# Minibinder variants against rice deoxyribodipyrimidine photo-lyase

The target is the photolyase/cryptochrome alpha/beta domain of deoxyribodipyrimidine photo-lyase from Oryza sativa subsp. japonica.

Target sequence: GPVVYWMLRDQRLADNWALLHAAGLAAASASPLAVAFALFPRPFLLSARRRQLGFLLRGLRRLAADAAARHLPFFLFTGGPAEIPALVRRLGASTLVADFSPLRPVREALDAVVGDLRREAPGVAVHQVDAHNV

Starting minibinder: QPYRFLSVPLEPDEEPIVFRSASGLQITLYVRRPRSPSEPDVLLVIYVLPPDATPDTRRVFRRALDAFLERYLRILEQ

Modelled complex:
């Protein structure tokens, strides 16, 4: 089944170690690769300034265009990380690859996603990649 | 090819908004309406361009992304 790369922090396709890892897994199993970016819900974003949000969303436009140019399926959601397990099941994915982030809200979201997958899709492999320690 | 287009099934509680190019490319924004007033809309969009995408196809892609981001911003303002 497909390999899903859940993009959390490293919002680029070039020089992205976690994405390269996911691409390697997909190639090794002759499986499709897709990128998922879950936009965090309002409570997480309350600390973000409106100007910072604008810059991030412009960067996301560029990222989405880059993914399209590479014929890489790119999934954007607004429901936040809770939508990742549903996407994994919806695509019949075999593997989820996630970035690592030191931010506590992001780590907690990842833990929740992993817990959900263990309960609802125990056959899905989960790989967490720490691009800063490679 | 390690990168391929994926088909995403429509969920029963989703409404599709479809953007089409003259060359036949379709990009779909899925909208899941809240079942209660306290829940926000959930949006999902998929982008894949064919290898020989035309300027029209790129415009359609850009319009779909803009629609997604505008809806996201309105959700944040609720």
């Amino acid at each position: 089944g497909p390999v899903v790369y859940w993009m959390l922090r490293d919002q680029r396709l070039a020089d992205n170690w976690a994405l390269l890892h996911a691409a390697g897994l997909a190639a090794a199993s002759a499986s499709p690769l897709a990128v998922a970016f879950a936009l965090f819900p309002r409570p997480f974003l309350l600390s973000a300034r409106r100007r910072q949000l604008g810059f991030l969303l412009r960067g996301l436009r560029r990222l989405a265009a880059d993914a399209a140019a590479r014929h890489l399926p790119f999934f954007l959601f607004t429901g936040g990380p809770a939508e990742i397990p549903a996407l994994v099941r919806r695509l019949g994915a075999s593997t989820l690859v996630a970035d690592f982030s030191p931010l506590r809200p992001v780590r907690e979201a990842l833990d929740a996603v992993v817990g959900d997958l263990r309960r609802e899709a125990p056959g899905v492999a989960v790989h967490q990649v720490d691009a800063h320690n490679v | 090819q390690p990168y391929r287009f994926l088909s995403v099934p429509l969920e029963p509680d989703e409404e599709p908004i479809v953007f089409r190019s003259a060359s036949g490319l379709q990009i779909t924004l899925y909208v899941r309406r809240p079942r209660s007033p306290s829940e926000p809309d959930v949006l999902l969009v998929i982008y894949v361009l064919p290898p020989d995408a035309t300027p029209d196809t790129r415009r359609v892609f850009r319009r779909a992304l803009d629609a997604f981001l505008e809806r996201y911003l309105r959700i944040l303002e609720q």

Every structure and binding outcome here is a computational prediction, and none has been measured.

## Trial 1: F68L

F68, in the binder's helix, rests against target L39, L76, F77 and T78. The leucine variant is expected to be a weaker binder than the starting design, so F68 stays. The variant cannot be placed reliably on the target, which leaves its contacts unknown. This version of the interface may depend on the ring's broad coverage.

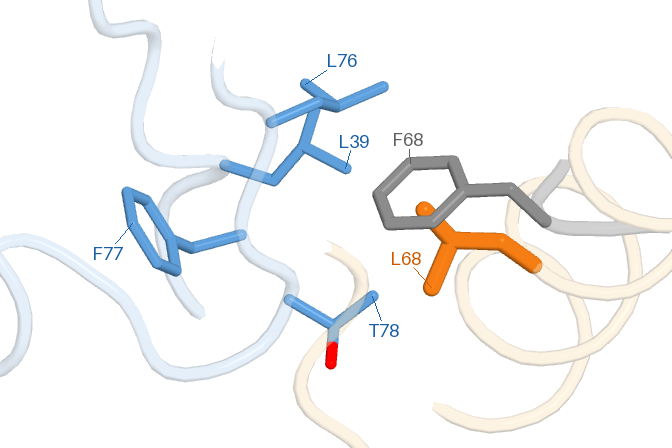
F68L beside target L39, L76, F77 and T78, with the old side chain gray, the new one orange and target residues blue. In every panel, a dashed line is a polar contact in that particular model; only those that persist from model to model count as bonds in the text.

## Trial 2: L6W

Binder loop residue L6 touches target P2, P32, P73 and F75. Tryptophan leaves predicted binding about the same and is not kept. It retains those partners and adds target A34 and L91, but contacts come and go elsewhere, perhaps offsetting the extra coverage.

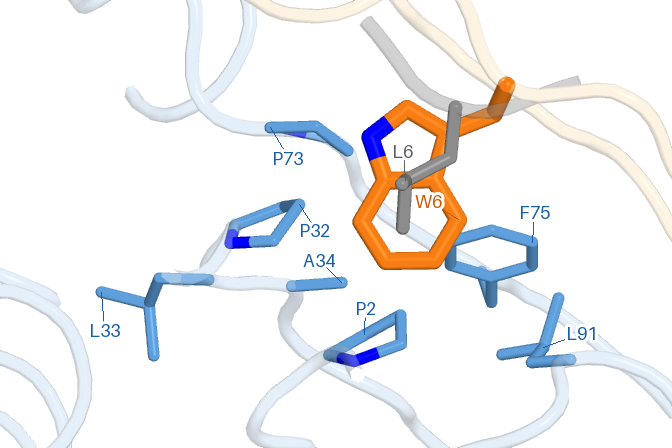
L6W with target P2, P32, A34, P73, F75 and L91.

## Trial 3: V48W

V48, in the loop after the binder's third strand, lies against target P73. The substitution brings a large predicted gain and gives the best design so far. W48 spreads across target H71, L72 and P73 and forms a hydrogen bond to the H71 backbone. Its indole, a broad ring with a hydrogen-bond donor, probably suits a loop offering both nonpolar surface and accessible backbone.

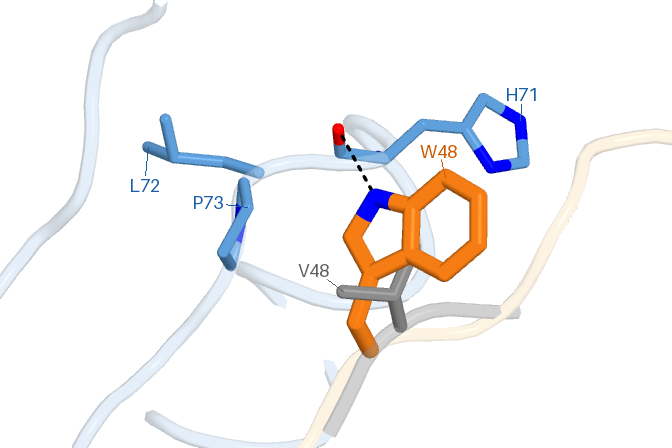
V48W with target H71, L72 and P73.

## Trial 4: F68V

In the design carrying W48, binder F68 still covers target L39, L76, F77 and T78. With valine, the design is expected to be a much weaker binder, and F68 is retained. V68 reaches only target L76. Valine is short and branches close to the backbone, so it may both underfill the site and sit poorly in the helix.

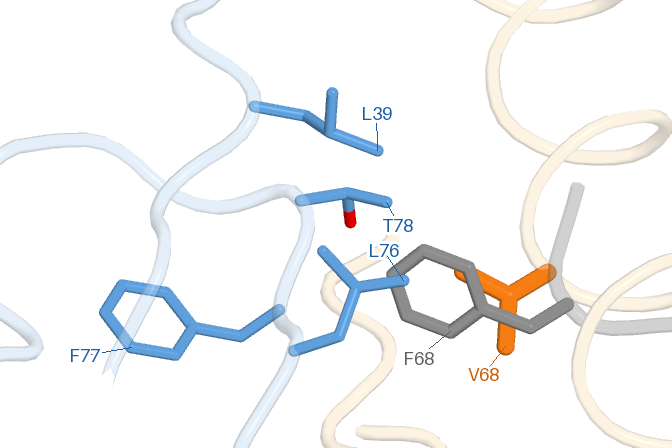
F68V with target L39, L76, F77 and T78.

## Trial 5: L73W

L73, in the binder's helix, only grazes target L53 in the best design so far. Predicted binding is essentially unchanged with tryptophan, and leucine stays. W73 settles against target L53, G54 and L57, while binder L76 loses its contact with L53. The larger ring may simply redistribute packing along this target helix.

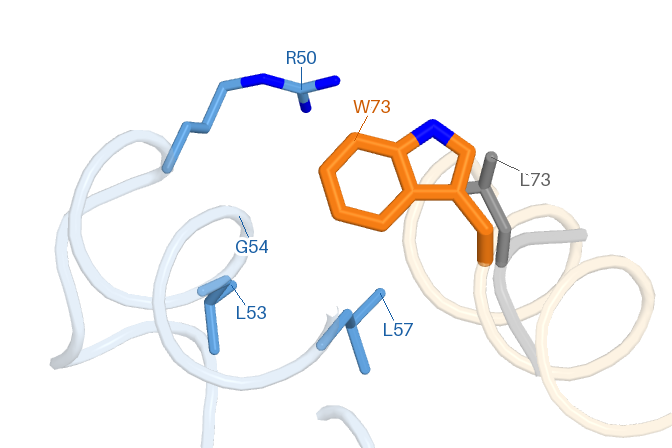
L73W with target R50, L53, G54 and L57.

## Trial 6: L76W

Near the end of the helix, binder L76 contacts target L45 and L53. The substitution yields no clear predicted gain or loss and is not carried forward. W76 meets target R42, R50 and L53, and its backbone hydrogen-bonds to R42. Binder R62 also comes close to target R61, and repulsion between them could cancel some of the benefit.

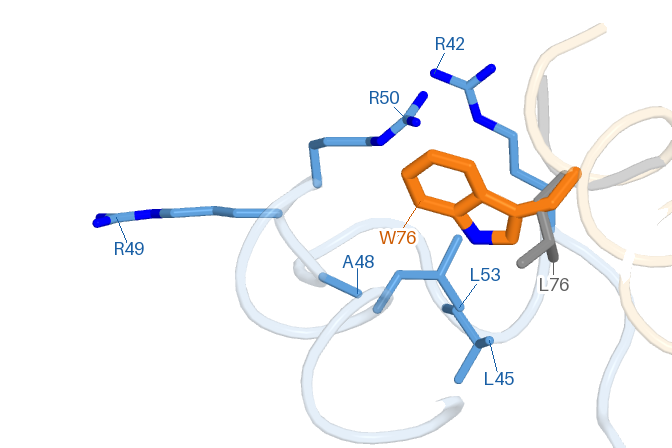
L76W with target R42, L45, R50 and L53.

## Trial 7: W48L

Binder W48 covers target H71, L72 and P73 and hydrogen-bonds to the H71 backbone. Replacing it with leucine causes a large predicted loss, so tryptophan remains. L48 still touches H71 and P73 but lacks the L72 contact and the hydrogen bond. Together with the original valine, this suggests that an aliphatic side chain cannot match the indole here, though the roles of size and hydrogen bonding are not separated.

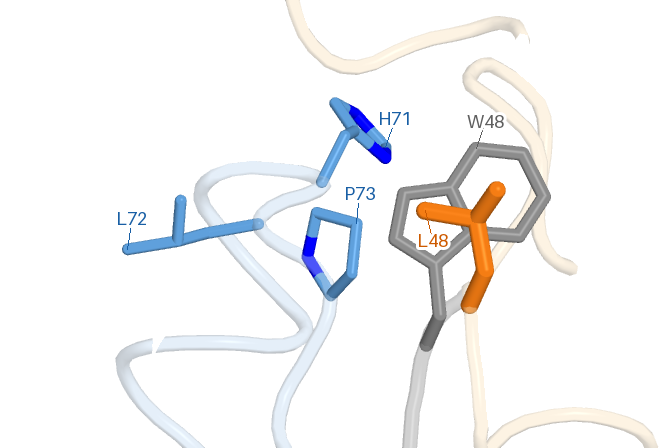
W48L with target H71, L72 and P73.

## Trial 8: Q1M/I75Q

Neither Q1 at the binder's N-terminus nor I75 in its helix holds a consistent contact with the target. The pair is expected to bind about as well as the best design so far and is set aside. M1 finds no lasting partner, and Q75 just brushes target R42 and T78. Both positions appear peripheral.

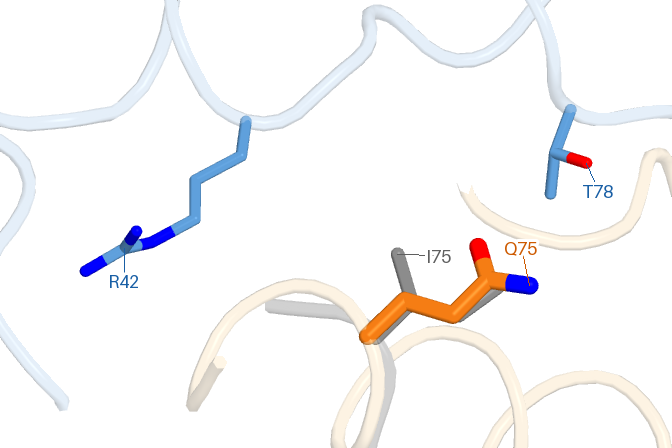
I75Q with target R42 and T78.

## Trial 9: Y47L

Y47, in the binder's third strand, pairs its backbone with target F74 and touches target A64, A68 and F74. A slight predicted gain makes the leucine variant the best design so far. L47 keeps the hydrogen bond and packing with F74 but gives up the alanines, while binder E11 gains a salt bridge to target R89. The tyrosine ring seems dispensable, although the local contacts do not explain the improvement.

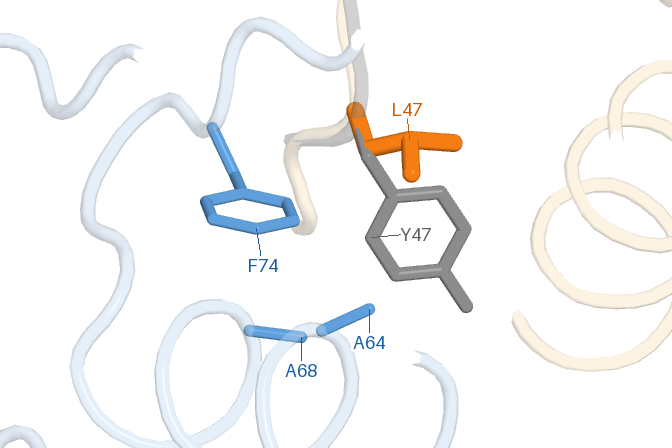
Y47L with target A64, A68 and F74.

## Trial 10: P40I/L43W

Binder loop residue P40 has no consistent target partner, while L43, in the third strand, meets target T78 through packing and backbone hydrogen bonds. The predicted loss is large, and neither substitution is kept. I40 now touches target P41 and W43 preserves the T78 interactions, so these contacts do not account for the result. Removing proline may loosen the loop, or tryptophan may crowd the strand, but neither is tested alone.

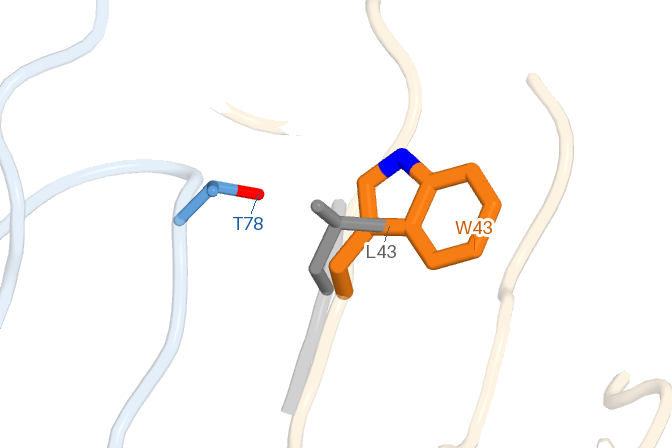
L43W with target T78.

## Trial 11: P51A/F61A

Binder P51, in a loop, leans on target H71, and binder F61, in the helix, covers target A64 and A68. This variant is expected to be a far weaker binder and is dropped. No dependable arrangement of the complex emerges. Lost nonpolar surface and a more flexible loop are both plausible causes, and the trial cannot distinguish them.

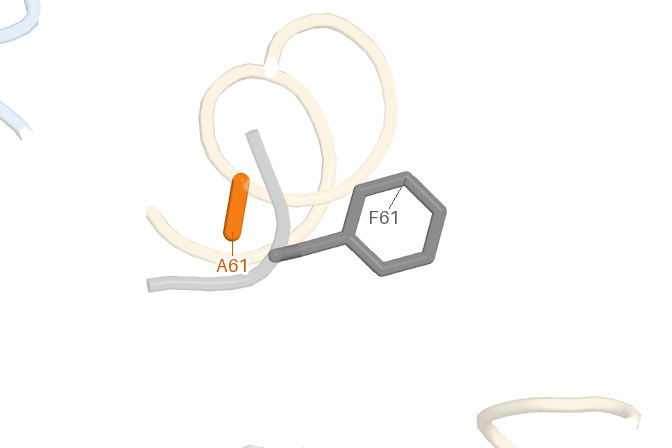
F61A, with the previous binder overlaid on the new pose.

## Trial 12: P9D/F68H

The backbone of binder loop residue P9 hydrogen-bonds to target R90, and binder F68 sits against target L39, L76, F77 and T78. Changing both produces a large predicted loss, so the best design so far stands. The variant's placement is too uncertain to assign contacts. Polar histidine may suit the largely nonpolar patch poorly, but aspartate could also disturb the loop.

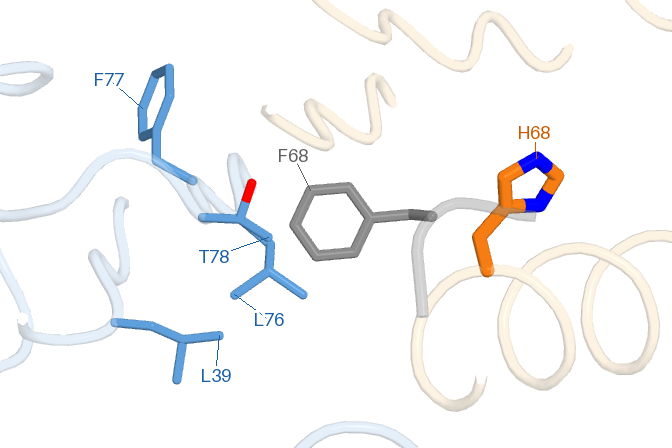
F68H with target L39, L76, F77 and T78.

## Trial 13: F68L

The substitution from trial 1 returns in a binder carrying L47 and W48, where F68 again touches target L39, L76, F77 and T78. This time predicted binding holds about level, and F68 is kept. L68 contacts only target L76, just as valine did, so contacts alone do not explain their different outcomes. Leucine is longer and better suited to a helix, and the improved interface elsewhere may now compensate for the missing ring.

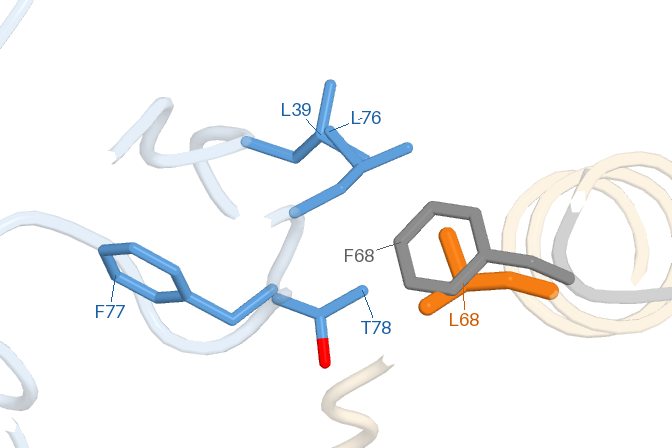
F68L with target L39, L76, F77 and T78.

## Trial 14: I46S/F61Y

Binder I46, in the third strand, touches target F75, and binder F61 lies over target A64 and A68. The variant is expected to be a slightly stronger binder, and both substitutions are carried forward. S46 still meets F75, while Y61 keeps the alanine contacts and adds a hydrogen bond to the A64 backbone. That bond may help, but contacts near the binder's N-terminus also shift, and neither substitution can be credited alone.

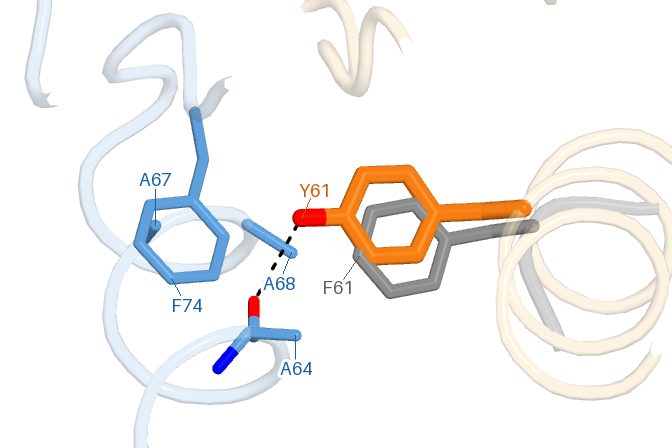
F61Y with target A64, A67, A68 and F74.

## The design with I46S/Y47L/V48W/F61Y

The best design overall comes from trial 14 and is expected to be a much stronger binder than the start, with V48W providing the largest step.

Final sequence: QPYRFLSVPLEPDEEPIVFRSASGLQITLYVRRPRSPSEPDVLLVSLWLPPDATPDTRRVYRRALDAFLERYLRILEQ

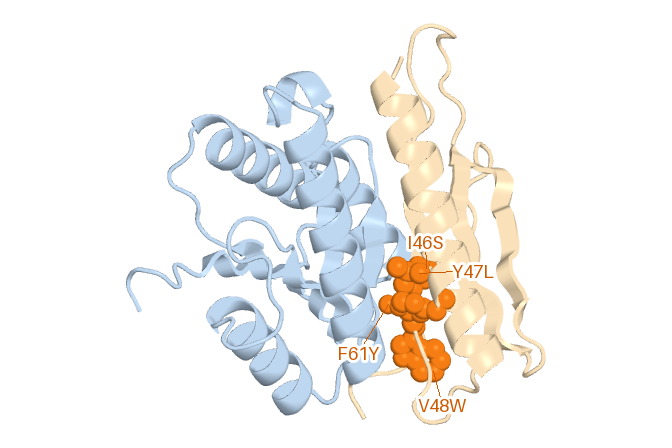
The whole final complex, with the target pale blue, the binder pale orange and the side chains of I46S/Y47L/V48W/F61Y as orange spheres.

## What this target wants from a binder

The predictions favor a binder strand that pairs with the target's strand, with backbone hydrogen bonds from binder positions 43, 45 and 47 to target T78, L76 and F74. Leucine is sufficient at 47, and serine is tolerated at 46 alongside Y61. The clearest side-chain preference is tryptophan at binder position 48, where it covers the target's H71 to P73 loop and bonds to its backbone.

Along the binder's helix, the predictions favor an aromatic residue at 61, over target A64 and A68, and phenylalanine at 68, against target L39, L76, F77 and T78. Leucine at 68 is tolerated only in the later background. Modelled salt bridges link binder E11 and E14 to target R90, and binder R32 to target E83, although no trial tests them directly.

The predictions argue against valine or leucine at binder position 48, valine at 68, and the combinations P40I/L43W, P51A/F61A and P9D/F68H. Tryptophan at 6, 73 or 76 reaches more of the target without a predicted gain, so added bulk alone is not enough.